Researcher: How can a small helical protein cover a patch of aromatic and aliphatic side chains while also satisfying the charges and exposed backbone around it? That is the problem posed by this site on a cyclic nucleotide-binding protein from Cytophagales.

The target sequence is: MFNIFKKTYNHEERTLFDFMRRGILFSKLTDDELSKFTPHLHLRHYTKGEVIFFRDDPSQALYLISRGIVTLNIDIEDKFEDLVHLKATDTFGDNAILEGTNRPYNAVCFSDHADVYVIPQAVIHNIFEENNKIKAKMMTSMAEIYDRFTGHLFRAYKESFGFFDLGRAFMPF

The starting minibinder, of 72 residues, is: SDVDEELFERVYDRLLAFNNGDIEKVRKDLLRLIVLGPGRAFRAIRQDNGDDDDTDDLISDLEEIFRAAAAQ

Modeller: Every structure and outcome here is computed, and none has been tested experimentally. Each candidate is compared with the parent sequence, the best binder so far.

Researcher: What does p.Arg27Phe do in the binder's second helix?

Modeller: It is predicted to be strongly deleterious. Arg27 forms a salt bridge with target Glu81 and rests against target Tyr157. Phenylalanine cannot replace that charge pairing, which may be why the binder no longer has a reliable placement.

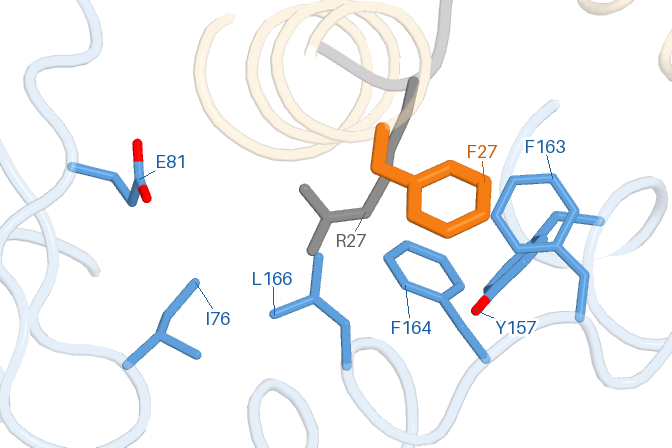
Binder p.Arg27Phe near target Glu81 and Tyr157, with the old side chain gray, the new one orange and target residues blue. These views use one predicted model apiece and draw its polar contacts as dashes; the text counts only contacts that most of the models share.

Researcher: And p.Arg27Gly with p.Val35Arg?

Modeller: The pair is expected to hurt. Glycine removes the side chain at 27, while arginine brings charge to where Val35 nestles against target Leu83, Pro104 and Tyr105. The resulting pose is uncertain, and either mutation could be responsible.

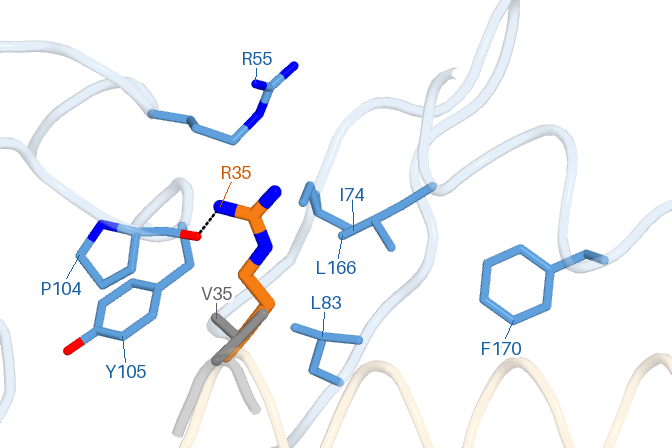
Binder p.Val35Arg near target Leu83, Pro104 and Tyr105.

Researcher: What about p.Phe8Leu in the first helix?

Modeller: It is predicted to be neutral. Leucine keeps the ring's contacts with target Ala156 and Tyr157, gives up Ser160 and Phe161, and reaches Leu153. A smaller hydrophobic group apparently serves about as well, and the parent sequence stays.

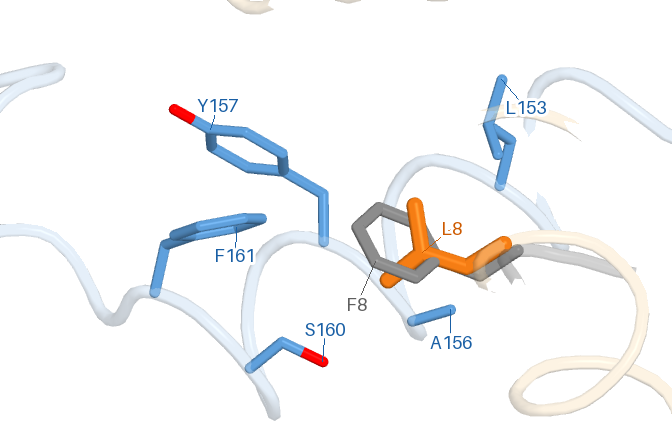
Binder p.Phe8Leu beside target Leu153, Ala156 and Tyr157.

Researcher: Suppose p.Val35Ser is combined with p.Phe66Tyr?

Modeller: The calculation disfavors that candidate. Serine puts a small polar group in valine's largely nonpolar niche, and tyrosine adds a hydroxyl to the fourth-helix ring that touches target Phe149. Burying either hydroxyl could be costly, but the pose is too doubtful to tell.

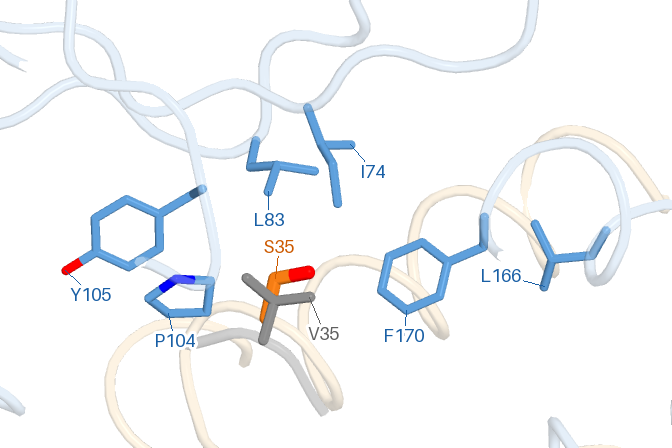
Binder p.Val35Ser near target Leu83, Pro104 and Tyr105.

Researcher: How does p.Asp4Asn fare with p.Val35Tyr?

Modeller: Together they are predicted to be neutral. In the first helix, Asn4 touches target Ala156 but loses aspartate's hydrogen bond to target His152 and salt bridge to Arg155. Tyr35 trades valine's partners for target Ile74. A large ring seems tolerable there, although the two effects could cancel.

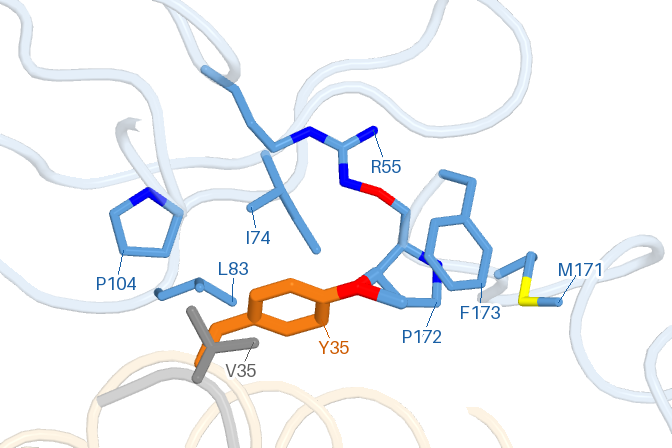
Binder p.Val35Tyr near target Ile74, Leu83 and Pro104.

Researcher: What happens with p.Ala70Glu, late in the fourth helix?

Modeller: It is expected to make little difference. The backbone hydrogen bond to target Arg148 disappears, and the new carboxylate lies near target Asp147. That looks unfavorable, so the contacts do not explain the tolerance.

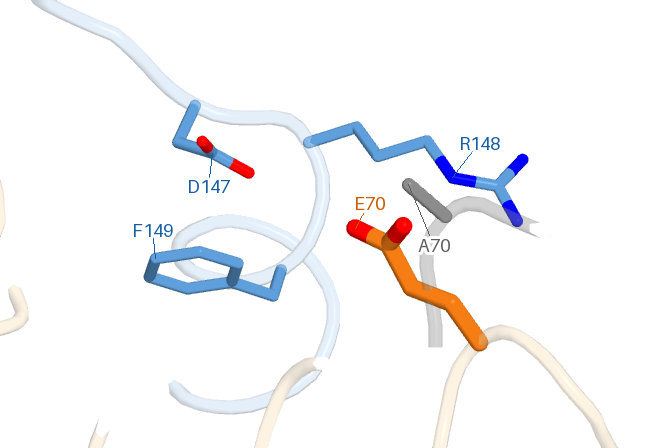
Binder p.Ala70Glu near target Asp147 and Arg148.

Researcher: And p.Asp4Tyr with p.Gln72Glu?

Modeller: The calculation has no real preference. Tyr4 keeps a hydrogen bond to target His152 and adds contact with Ala156, perhaps offsetting the lost salt bridge. Binder residue 72, at the chain's end, has no lasting target contact in either form.

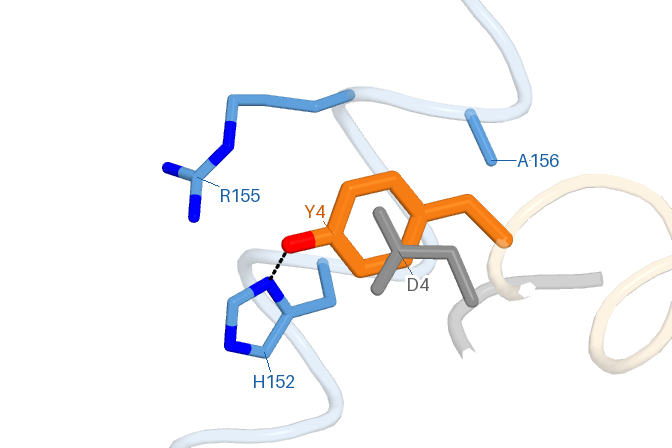
Binder p.Asp4Tyr beside target His152, Arg155 and Ala156.

Researcher: Does p.Arg40Gln matter in the third helix?

Modeller: It is predicted to be neutral. Glutamine preserves arginine's hydrogen bond to the backbone of target Thr91 while dropping the salt bridge with target Asp94. That suggests this charge pair is dispensable.

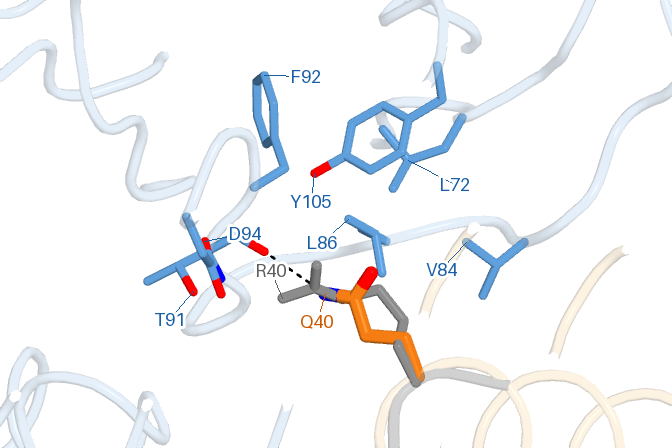
Binder p.Arg40Gln near target Thr91 and Asp94.

Researcher: What about p.Arg27Met with p.Leu31Met?

Modeller: They are expected to hurt badly. Position 27 loses its charge, and a flexible chain replaces the branched leucine lying against target Ile76 and Tyr157. No dependable pose emerges, and the two effects cannot be separated. The starting design is still the parent sequence.

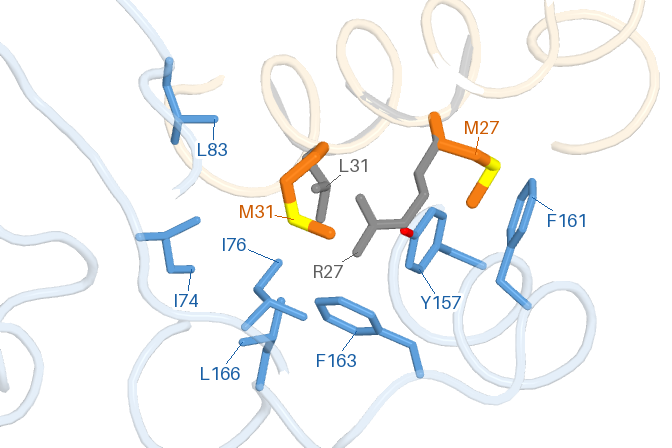
Binder p.Arg27Met and p.Leu31Met, overlaid on the earlier pose, near target Ile76 and Tyr157.

Researcher: What does p.Ala44Gly do in the third helix?

Modeller: The calculation strongly favors it, and it enters the parent sequence. Alanine's methyl meets target Val84, whereas glycine only grazes Leu83 and Val84. Meanwhile binder Arg43 gains contact with target Val84, binder Leu7 with target Phe149, and binder Ile34 with target Leu166. Glycine usually destabilizes a helix, but removing the methyl may let this one settle better against the target's strand.

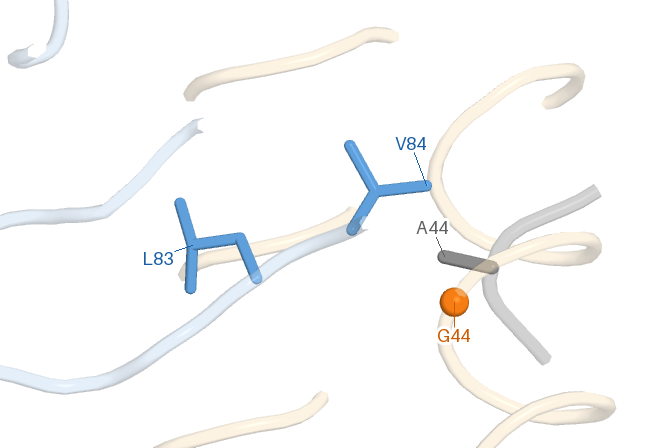
Binder p.Ala44Gly opposite target Leu83 and Val84.

Researcher: On that background, what about p.Leu30Ile?

Modeller: It is predicted to be neutral and is not retained. This second-helix leucine touches target Tyr157 and Phe161, while isoleucine keeps only Tyr157. Nonpolar contact with one ring seems sufficient here.

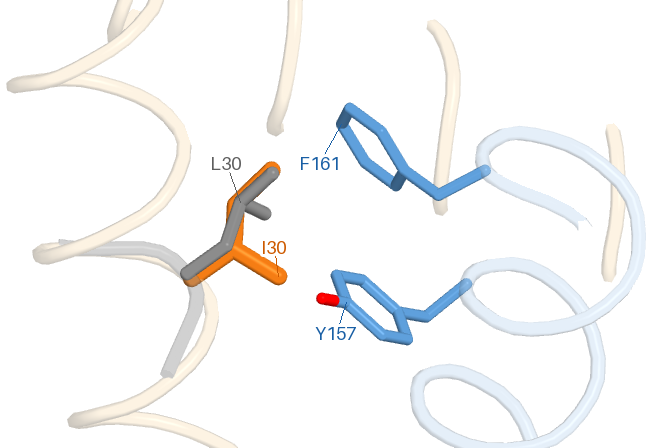
Binder p.Leu30Ile beside target Tyr157 and Phe161.

Researcher: And p.Arg27Leu with p.Arg43Ala?

Modeller: That candidate is strongly disfavored by the calculation. Arg27 now lies against target Phe163, and leucine shifts to Phe161. In the third helix, Ala43 forfeits the salt bridge with target Asp90 and scarcely reaches Val84. Losing that anchor is a plausible cause, though neither mutation is isolated.

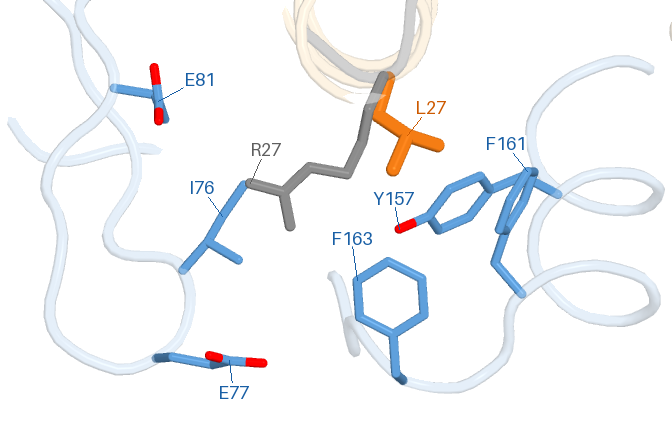
Binder p.Arg27Leu near target Phe161 and Phe163.

Researcher: How about p.Glu5Gln with p.Pro38Arg?

Modeller: The pair is predicted to be beneficial, and both join the parent sequence. Gln5 removes a negative charge near target Glu159. In the third helix, Pro38 merely touches target Asp147, whereas arginine forms a salt bridge with it. Both suit the target's acidic groups, so better charge matching is a reasonable inference, with the credit undivided.

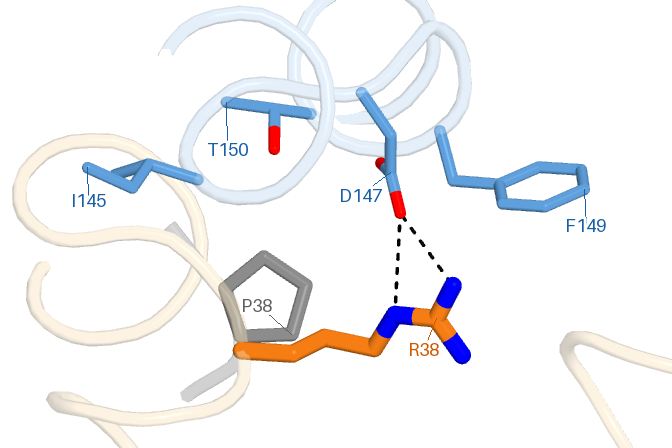
Binder p.Pro38Arg near target Asp147 and Phe149.

Researcher: What follows from p.Arg32Lys in the second helix?

Modeller: It is expected to hurt. Arginine hydrogen-bonds to the backbone of target Asp82 and Leu83. Lysine still rests on Leu83 but makes neither bond, and binder Lys28 loses its own bond to that Asp82 backbone. The guanidinium's arrangement of donors probably matters more than charge alone.

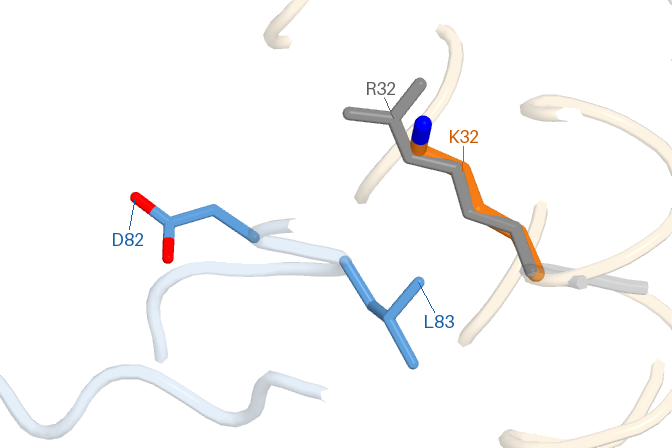
Binder p.Arg32Lys beside target Asp82 and Leu83.

Researcher: And p.Arg43Tyr?

Modeller: It is predicted to be deleterious. Tyrosine keeps contact with target Val84, adds Leu86 and hydrogen-bonds to Lys87, but loses the salt bridge with Asp90. The new contacts apparently cannot replace that pairing, which is consistent with the candidate containing Ala43.

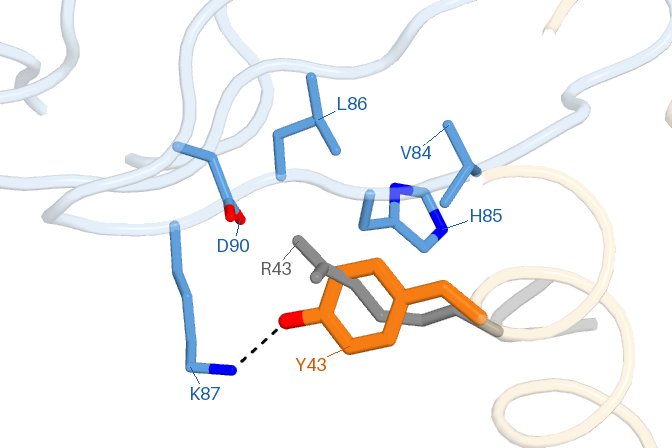
Binder p.Arg43Tyr near target Val84, Leu86, Lys87 and Asp90.

Researcher: What about p.Ile34Arg with p.Gln47Glu?

Modeller: The calculation heavily disfavors them and leaves the pose unresolved. Ile34, in the second helix, sits among target Leu153, Phe154, Tyr157 and Phe170, where a charge would be poorly solvated. Gln47, in the third, hydrogen-bonds to the backbone of target His85, and glutamate lacks its amide donor. Either could account for the result.

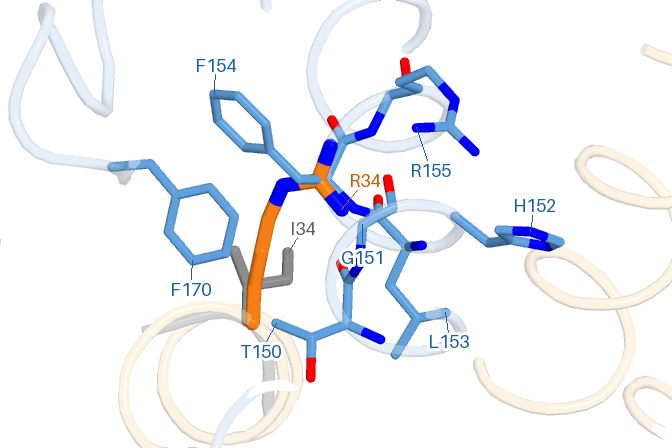
Binder p.Ile34Arg, overlaid on the earlier pose, near target Leu153, Phe154 and Phe170.

Researcher: How does p.Arg27Gln fare?

Modeller: It is expected to help and is carried forward. In the current parent sequence, Arg27 only brushes target Ile76, Glu77 and Tyr157. Glutamine hydrogen-bonds to that tyrosine, while binder Lys28 gains a salt bridge with target Glu81. Every candidate with a nonpolar residue or glycine at 27 fares worse, so polarity may matter more than charge, although those arise on earlier backgrounds and mostly with second mutations.

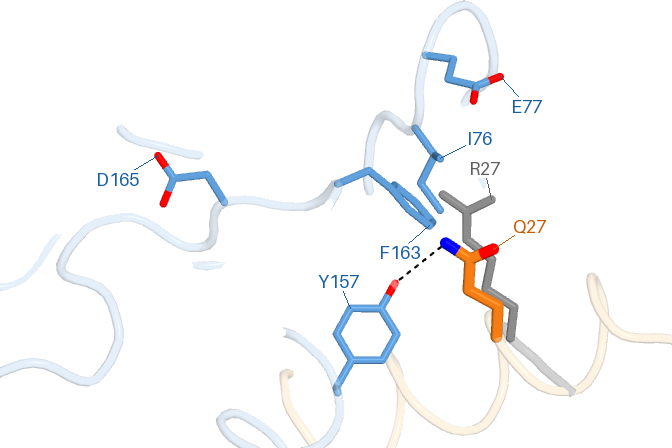
Binder p.Arg27Gln near target Ile76, Glu77 and Tyr157.

Researcher: And p.Gly39Pro in the third helix?

Modeller: It is predicted to be severely deleterious. Gly39 has no persistent target contact, yet proline leaves the complex without a trustworthy pose. The contacts offer no explanation, but proline's rigid ring may distort the backbone between binder Arg38 and Arg40.

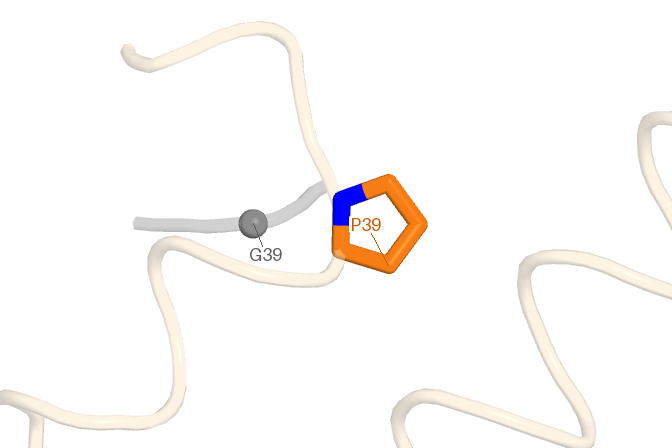
Binder p.Gly39Pro, with no target residue close enough to draw.

Researcher: Which design is best overall?

Modeller: The one carrying p.Glu5Gln, p.Arg27Gln, p.Pro38Arg and p.Ala44Gly. The calculation strongly favors it over the start and models its interface with confidence.

Its sequence is: SDVDQELFERVYDRLLAFNNGDIEKVQKDLLRLIVLGRGRAFRGIRQDNGDDDDTDDLISDLEEIFRAAAAQ

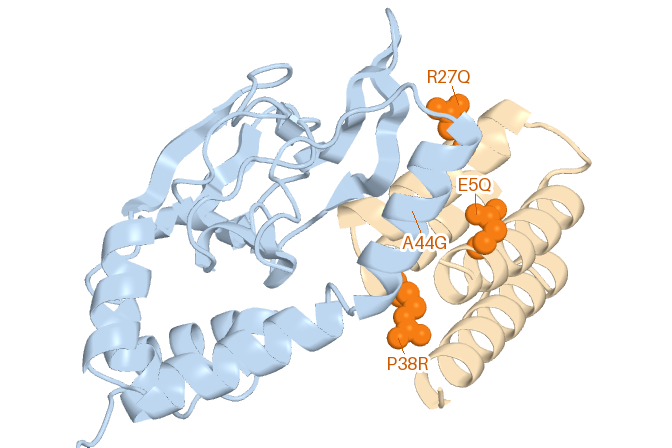
The final complex, with the target pale blue, the binder pale orange and side chains that differ from the start as orange spheres.

Researcher: What does this target want from a binder?

Modeller: The predictions favor a hydrophobic center, with binder Leu7, Phe8, Leu30, Leu31, Ile34 and Phe66 covering the target face that includes Phe149, Leu153, Tyr157 and Phe161. Binder Val35 and Leu36 extend it toward target Tyr105. Positions 8 and 30 tolerate other nonpolar shapes.

Around that center, they favor Arg32 bonding to the target's strand backbone, Arg43 paired with target Asp90, a polar amide at 27 for target Tyr157, and minimal bulk at 44. Arg38 beside target Asp147 and an uncharged residue 5 are favored as a pair, while binder positions 4, 40 and 70 appear more forgiving.

They argue against phenylalanine at 27, lysine at 32, tyrosine at 43 and proline at 39. More tentatively, since the evidence comes from paired mutations, avoid other nonpolar residues at 27, charge at 34, and arginine or serine at 35.